Client: The target is an Orc1-like AAA ATPase domain-containing protein from Actinomycetes.

Target sequence: MLALSDAGPPLLNRQRERTVLDGLLEDVRAGRGRALMLRGEAGVGKSALLRHTLEAAAGMRVVRAAGVESEMELAYAGLHLLVAPLLDGLEGLPGPQRDALGVAFGLRQGNPPDRFMVGLAVLTLLAEAAEERALLCVVDDTQWLDRSSAQVLAFVARRLLAEPVGIVFAAREPGREFQGLAELEVRGLAGPDAHTLLRSVIRFPLDDRIKERILAETNGNPLALLELPRGLSA

Starting minibinder: MSYVDVMREVLSEVLSEDDFDDFDEDDYEYASKILDKFLEENKGLSPEEQFKEFLKEFGRVLSRRGIRRLDRVFR

Predicted structure:
């Protein structure tokens, strides 16, 4: 009956978190750039909140990427993945910015670029990509970005105020580069929502003490609650 | 204070907000490297023309306060 999703636990309510993300989208549509870090433990529901945000981004241009642990030593790999769909705008950038980004992505030969110049180039690229429709960028598993990408994206995220660009990051533990960025902590489900999920996966009555212990031990983590049927199907 | 000094201070202020410095350089030294390259690439321009090019290249990241400081230098 209930599916265990590879994208994470289902979005059961999360009214506070959904309100914050919907508000971000409204700000971005109104031309107010925003950045937000979703922070939380594995399995807590960050990916489901990202899916909600993507579904609510009707009428916006969307790009997305995820950090990949095996690519953390590849300079600019995460950044390249994110902005690859926008690179038709590369030739329209001011010359020094175009050159820096081109070298960063291995598209042209040159000395290693300053990360500041790469950041400026990305900010310009995103701003221009957002001219006709507001732009939403989604970056999952931010803890697995290579350092150069993380530094550049953190720089860009702090400078979106006049651009119709939104960036939503998700991380278990954000790197220090993202300190000071607006955060939304995604915690385990609150009692009513956790209880509702527990009822949906346990098809037989449980003693109230056992229910309370299960909720305390799982800390309301949706993935932990969804895994229970494998251990309790008696 | 020269317009070049003000450009350097404004860039240094921008860089101080982020941890771009992977080397044993402070933000002022890093800003100086960026500015020196900009000035070399624009060395044939008058100071006023260099100011216009500076704003075209860097204006998107400058604070309103920084832009006002630069504007006062060229009034």
């Amino acid at each position: 009956m209930l599916a265990l999703s590879d994208a994470g636990p289902p979005l059961l309510n999360r009214q506070r978190e959904r309100t914050v993300l919907d508000g971000l989208l409204e700000d971005v549509r109104a031309g107010r750039g925003r950045a937000l870090m979703l922070r939380g433990e594995a399995g807590v529901g960050k990916s489901a909140l990202l899916r909600h945000t993507l579904e609510a981004a009707a009428g916006m241009r969307v790009v997305r990427a995820a950090g990949v642990e095996s690519e953390m030593e590849l300079a600019y790999a995460g950044l390249h993945l994110l902005v690859a769909p926008l690179l038709d705008g590369l030739e329209g950038l001011p010359g020094p910015q175009r050159d820096a980004l081109g070298v960063a992505f291995g598209l042209r030969q040159g000395n290693p670029p300053d990360r500041f110049m790469v950041g400026l180039a990305v900010l310009t690229l995103l701003a221009e990509a957002a001219e006709e429709r507001a732009l939403l960028c989604v970056v999952d598993d931010t803890q697995w970005l290579d350092r150069s990408s993380a530094q550049v994206l953190a720089f860009v995220a702090r400078r979106l105020l006049a651009e119709p660009v939104g960036i939503v990051f998700a991380a278990r533990e954000p790197g220090r580069e993202f300190q000071g960025l607006a955060e939304l902590e995604v915690r385990g489900l609150a009692g009513p929502d956790a209880h509702t999920l527990l009822r949906s996966v346990i098809r037989f009555p449980l003693d109230d003490r056992i229910k309370e212990r299960i909720l305390a031990e799982t800390n309301g983590n949706p993935l932990a609650l969804l895994e229970l049927p494998r251990g309790l199907s008696a | 204070m020269s317009y070049v000094d003000v450009m350097r201070e404004v860039l240094s202020e921008v860089l101080s907000e982020d941890d771009f410095d992977d080397f044993d350089e402070d933000d002022y030294e890093y800003a100086s490297k960026i500015l020196d390259k900009f000035l070399e690439e624009n060395k044939g321009l008058s100071p006023e023309e260099q100011f216009k090019e500076f704003l075209k290249e860097f204006g998107r990241v400058l604070s309103r306060r920084g832009i006002r400081r630069l504007d006062r230098v060229f009034r």

Consultant: All structures and changes in binding here are computed, and none is measured.

Client: What does E17→A + E57→G + V61→Q do? Binder E17 grazes target R159, while in helix 3, E57 meets target P96 and Q97, and V61 meets target L120 and R159.

Consultant: This design is far less likely to bind, by the model, and has no reliable placement. Glycine may loosen the helix, or glutamine may crowd target L120. We keep the starting sequence as parent.

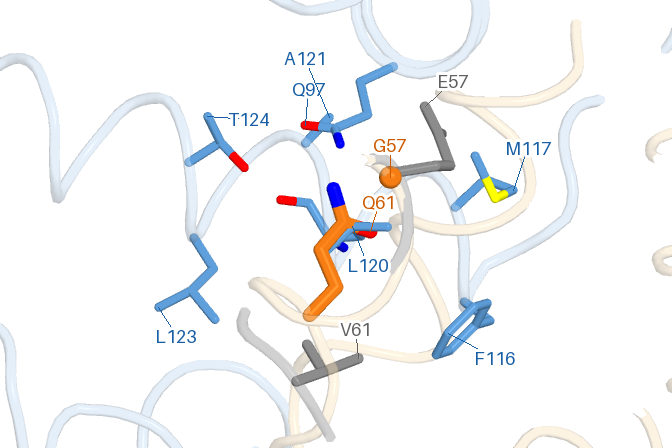
V61→Q + E57→G overlaid on the parent pose near target Q97 and L120, with old side chains gray, new ones orange and target residues blue. In every panel, a dashed line is a polar contact in that particular model; the text counts only contacts that most of the models share.

Client: And L15→I + E57→Q + V61→S? L15, in helix 1, rests against target F116.

Consultant: Predicted binding is improved, making this the parent sequence. I15 and Q57 keep their predecessors' contacts, S61 only brushes the target, and binder V14 reaches target F116. A small residue at 61 may let the helices settle, though no mutation is isolated.

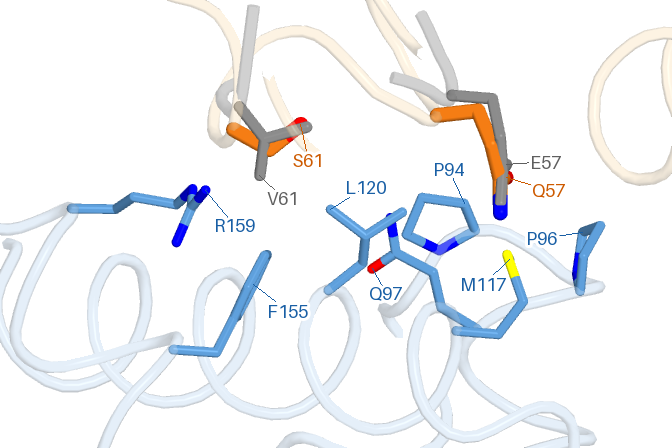
E57→Q + V61→S with target P96, Q97, L120 and R159.

Client: What about Y30→H + R68→E? Y30, in helix 2, lies against target D114 and F116; R68, in helix 4, has no lasting contact.

Consultant: The pair is predicted to stabilize the complex and is carried forward. H30 leaves target F116 but hydrogen-bonds to target D114, plausibly a better match for that carboxylate. E68 stays unengaged, and binder D21 gains a salt bridge to target R176.

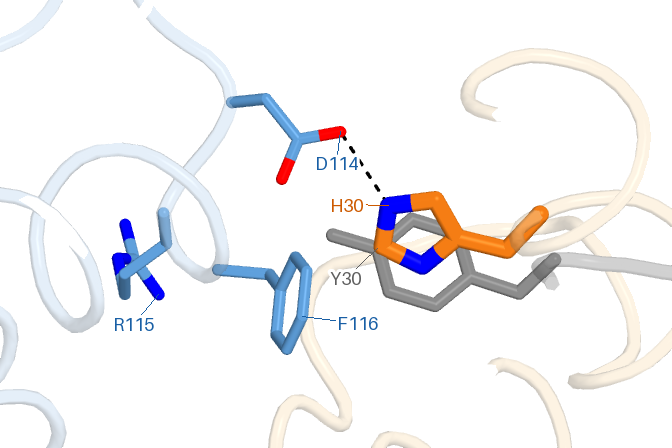
Y30→H with target D114, R115 and F116.

Client: How does D18→Y + I34→V + E41→D fare? D18, in helix 1, touches target F155 and forms salt bridges with target R158 and R159. In helix 2, I34 meets target F116 and E41 skims target P96.

Consultant: Predicted binding is essentially unchanged, so the parent stays. Y18 trades the salt bridges for contact with target F116 and a hydrogen bond to target R115's backbone, perhaps an even exchange here. V34 still reaches target F116, and D41 has no steady partner.

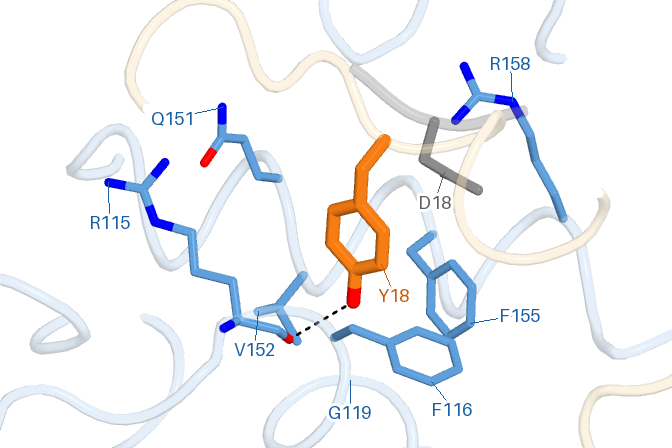
D18→Y with target R115, F116, F155 and R158.

Client: Consider D19→E + F20→I + R60→H. In the loop, D19 bonds to target Q151 and R176, and F20 contacts target R115, Q151 and F155. R60, in helix 3, lies along target L123, T124 and A127 and pairs with target E163.

Consultant: These mutations are expected to reduce affinity sharply and are dropped. The model cannot place the binder with confidence. Losing both an aromatic ring and a long cation could explain that.

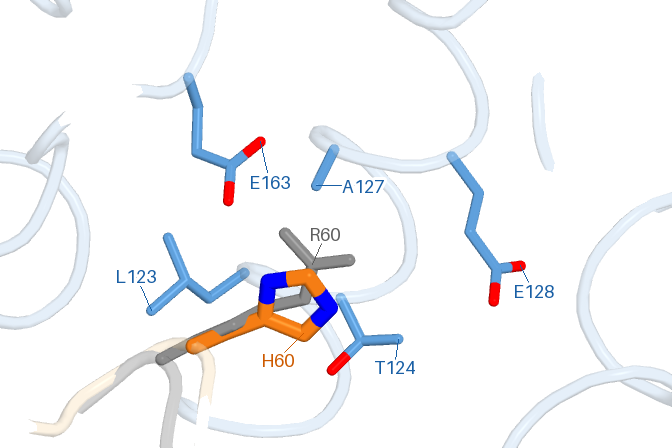
R60→H with target L123, T124, A127 and E163.

Client: What happens with E41→Q + K56→Q + R60→F? E41 and K56 only graze the target, at P96 and at P94 and Q97 respectively, while R60 holds its salt bridge.

Consultant: Predicted binding is greatly reduced, with no dependable pose, and the parent stands. Phenylalanine cannot pair with target E163, making position 60 the likeliest cause.

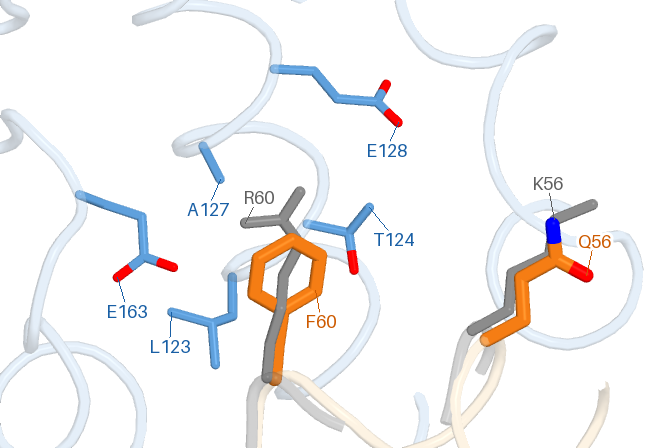
R60→F + K56→Q, with target L123, A127 and E163 drawn.

Client: And L11→F + D18→Y? L11, in helix 1, brushes target F116; D18 pairs with target R158 and R159.

Consultant: This one is less likely to bind, by the model, and is set aside. F11 and Y18 both contact target F116, but the salt bridges go. Since Y18 is tolerated in the earlier combination, F11 or the pairing of bulky rings may be responsible.

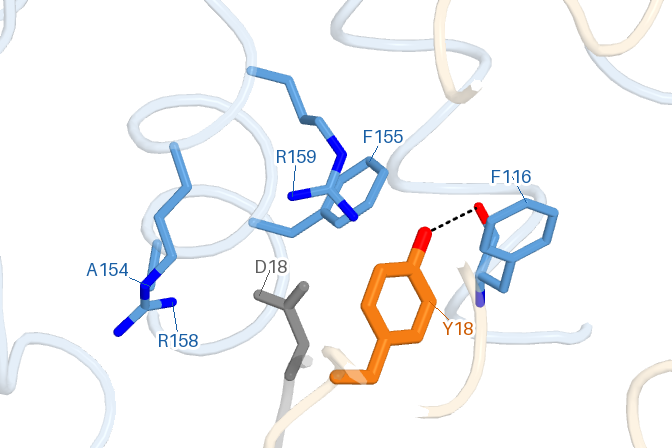
D18→Y with target F116, F155, R158 and R159.

Client: How about D22→Q + K56→R? Loop residue D22 forms a salt bridge with target R115, and K56 skims target P94 and Q97.

Consultant: They are expected to enhance affinity, and both enter the parent sequence. Q22 hydrogen-bonds to the backbone of target P113 and R115, while R56 settles against target P94. These contacts apparently outweigh lost salt bridges, including those to target R176.

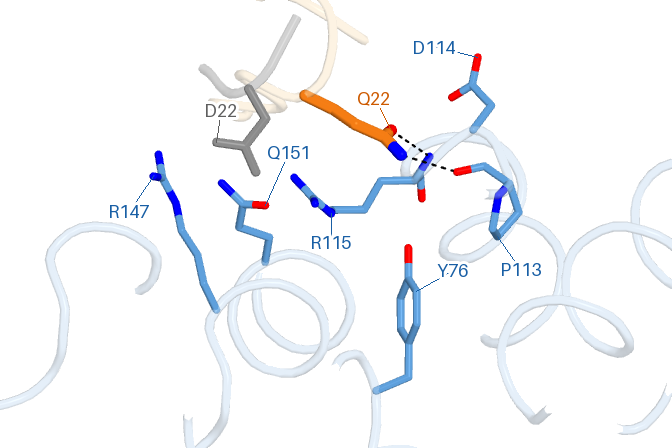
D22→Q with target P113, D114 and R115.

Client: What of E17→K + R60→P? E17 now pairs with target R159, and R60 with target E163.

Consultant: The design is predicted to destabilize the complex severely, so it is dropped. Both salt bridges vanish, P60 touches target L120, and binder D19 takes over D18's contacts. Lysine probably repels the arginine, and proline may distort helix 3.

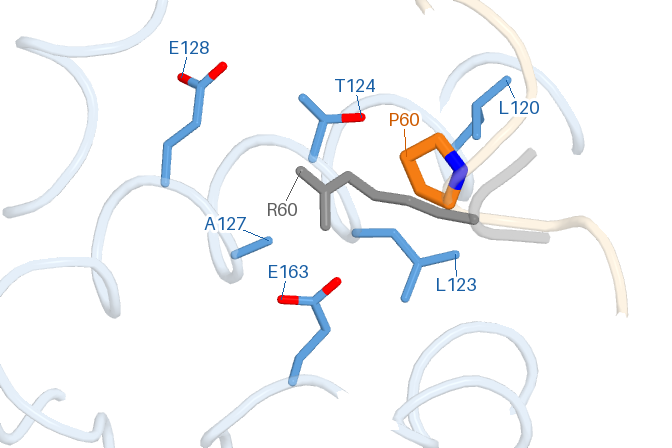
R60→P with target L120, L123, A127 and E163.

Client: Take F20→L + Q22→N. F20 touches target R115, F116 and F155, and Q22 bonds to the target backbone.

Consultant: Predicted binding is much reduced, and we keep the parent. L20 retains those neighbors and adds target Q151, but N22 disengages. Asparagine may be too short, and leucine may fit less well than a flat ring.

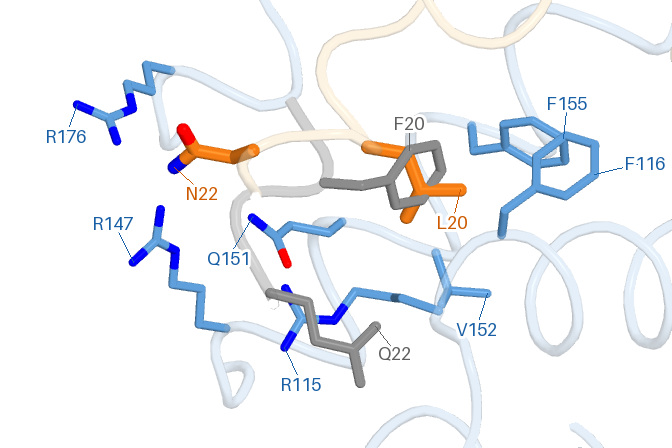
F20→L + Q22→N with target R115, F116, Q151 and F155.

Client: What does D19→G + K33→R + E48→A do? D19's backbone hydrogen-bonds to target Q151. K33, in helix 2, and E48, in helix 3, have no steady contacts.

Consultant: The binder is more likely to bind, by the model, and becomes the parent sequence. R33 forms a salt bridge with target D114. G19 keeps the backbone bond, and binder D18 adds its own to target Q151, perhaps because glycine eases the turn. A48 remains unengaged, and the credit cannot be divided.

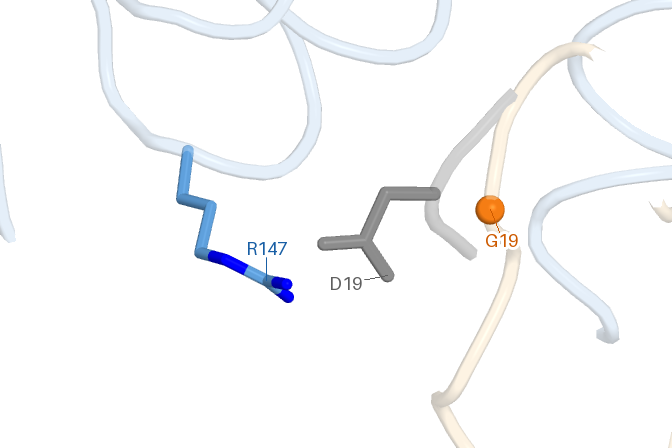
D19→G with target R147.

Client: And Q22→D + F23→G? Q22 holds the backbone of target P113 and R115, and its loop neighbor F23 rests on target D114.

Consultant: That is expected to reduce affinity and is not kept. D22 regains the salt bridge to target R115, but G23 loses contact, and binder D18 and G19 release target Q151. The loop probably loses support.

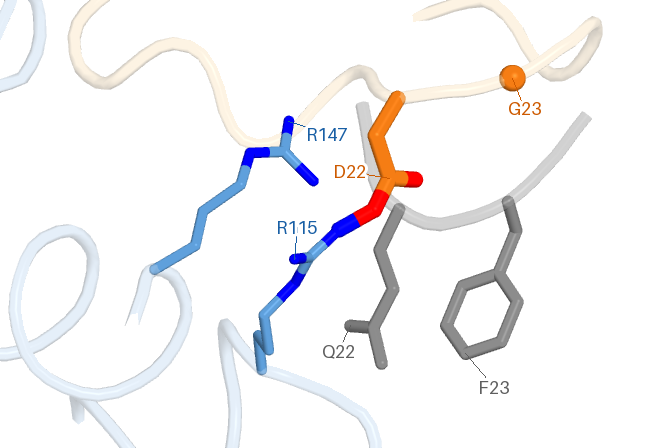
Q22→D + F23→G with target R115 and R147, the parent overlaid on the new pose.

Client: How does Q22→R + R33→Q fare? Besides Q22's backbone contacts, this involves R33's salt bridge to target D114.

Consultant: It is far less likely to bind, by the model, so the parent remains. Neither new residue engages, and binder D18 loses target Q151 and R158. Arginine may be unwelcome beside target R115, while glutamine cannot replace the charge at 33.

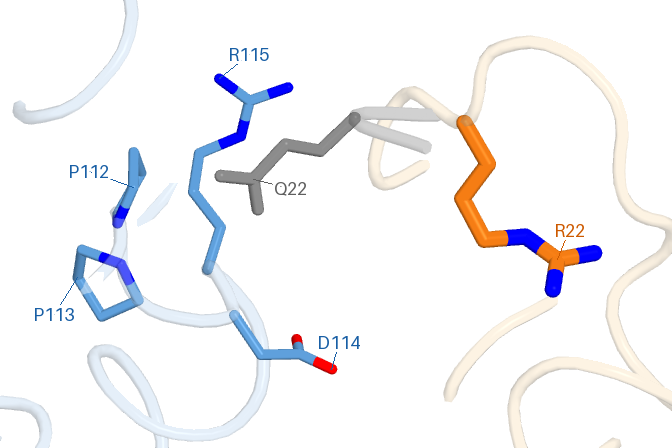
Q22→R with target P112, P113, D114 and R115.

Client: What about D18→N + F23→G + D26→T? D18 engages target Q151, F155, R158 and R159, F23 touches target D114, and loop residue D26 has no regular partner.

Consultant: Predicted binding is reduced, and the parent is retained. N18 keeps target F155 and hydrogen-bonds to target R158, but lacks charge. G23 and T26 make no lasting contact, and Q22 loses its backbone bonds. F23→G is shared with the previous loop-loosening double mutation and may contribute.

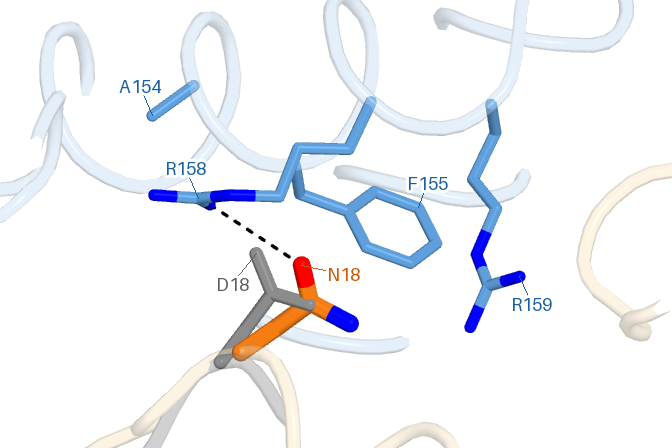
D18→N with target F155, R158 and R159.

Client: Consider F20→L + R33→N + Q57→V. F20 sits among target R115, F116, Q151 and F155, R33 pairs with target D114, and Q57 meets target P94 and Q97.

Consultant: Together they are predicted to destabilize the complex greatly and are discarded. L20 and N33 disengage, while V57 touches target P96 and keeps the backbone bond to target Q97. The losses at 20 and 33 seem the likelier cause.

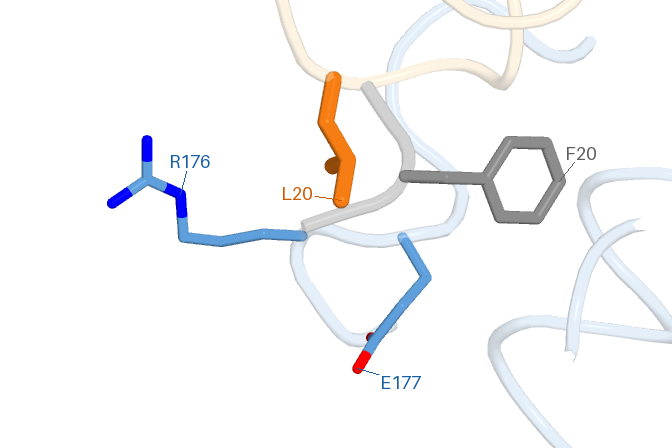
F20→L with target R176 and E177, the parent overlaid on the new pose.

Client: And L11→I + F20→L? Both original residues touch target F116, with F20 also meeting target R115, Q151 and F155.

Consultant: Expect affinity to be strongly reduced; the parent stays. I11 keeps its contact and L20 keeps most, but the loop releases target Q151. Every design with leucine at 20 fares poorly, suggesting that the ring matters, although it is never changed alone.

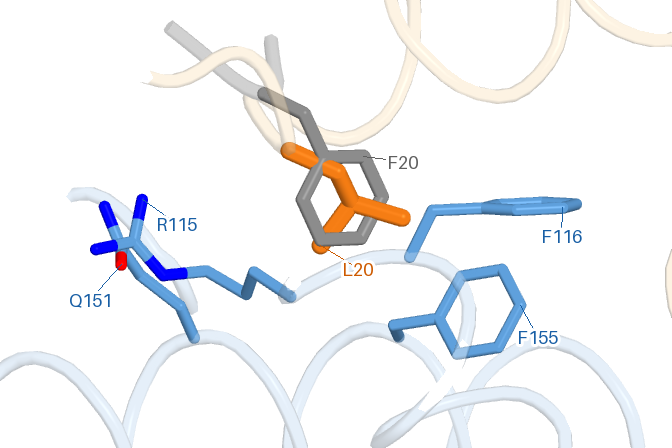
F20→L with target R115, F116, Q151 and F155.

Client: What happens with L11→K + D18→A + F58→Y? L11 touches target F116, D18 pairs with target R158 and R159, and F58, in helix 3, contacts target L120.

Consultant: Predicted binding is drastically reduced, with no trustworthy pose, so these are dropped. Polar groups at 11 and 58 probably suit their greasy surroundings poorly, and alanine forms no salt bridges.

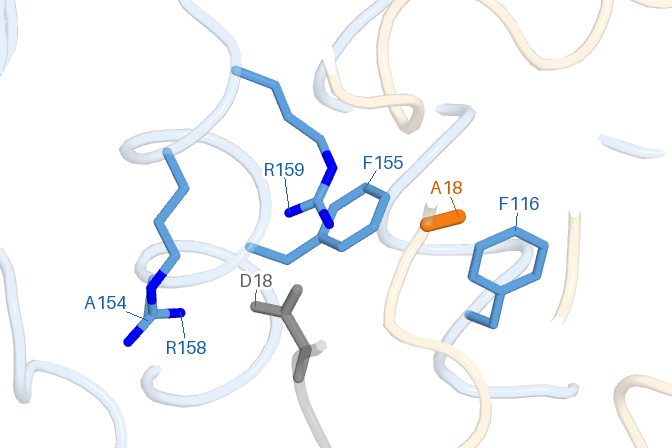
D18→A overlaid on the parent pose near target F155, R158 and R159.

Client: Which design is best overall?

Consultant: The one carrying L15→I + D19→G + D22→Q + Y30→H + K33→R + E48→A + K56→R + E57→Q + V61→S + R68→E. Its predicted binding is greatly improved over the start, with a confidently modelled interface.

Final sequence: MSYVDVMREVLSEVISEDGFDQFDEDDYEHASRILDKFLEENKGLSPAEQFKEFLRQFGRSLSRRGIERLDRVFR

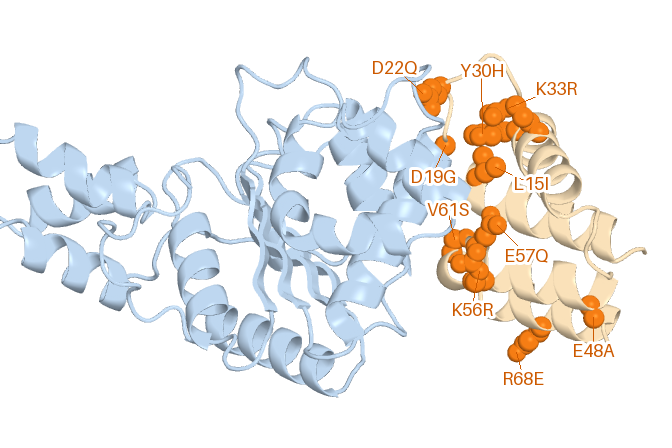
The final complex, with the target pale blue, the binder pale orange and the mutated side chains as orange spheres.

Client: What does this target want from a binder?

Consultant: The predictions favor a hydrophobic center: binder L11, V14, I15 and I34 around target F116, F58 against target L120, and aromatic F20 contacting target R115, F116 and F155.

Around it, they favor matched charges: binder E17 and D18 facing target R159, D18 also reaching target R158, R33 supported by H30 at target D114, and R60 at target E163. The loop does best with G19, a glutamine at 22 that reaches the target backbone, and F23. Helix 3 suits R56 and Q57 near target P94, and a small serine at 61.

The predictions argue against replacing R60 or R33, aliphatic residues at 20, glycine at 23, and lysine at 11 or 17. Because the mutations come in groups, each single-position preference remains an inference.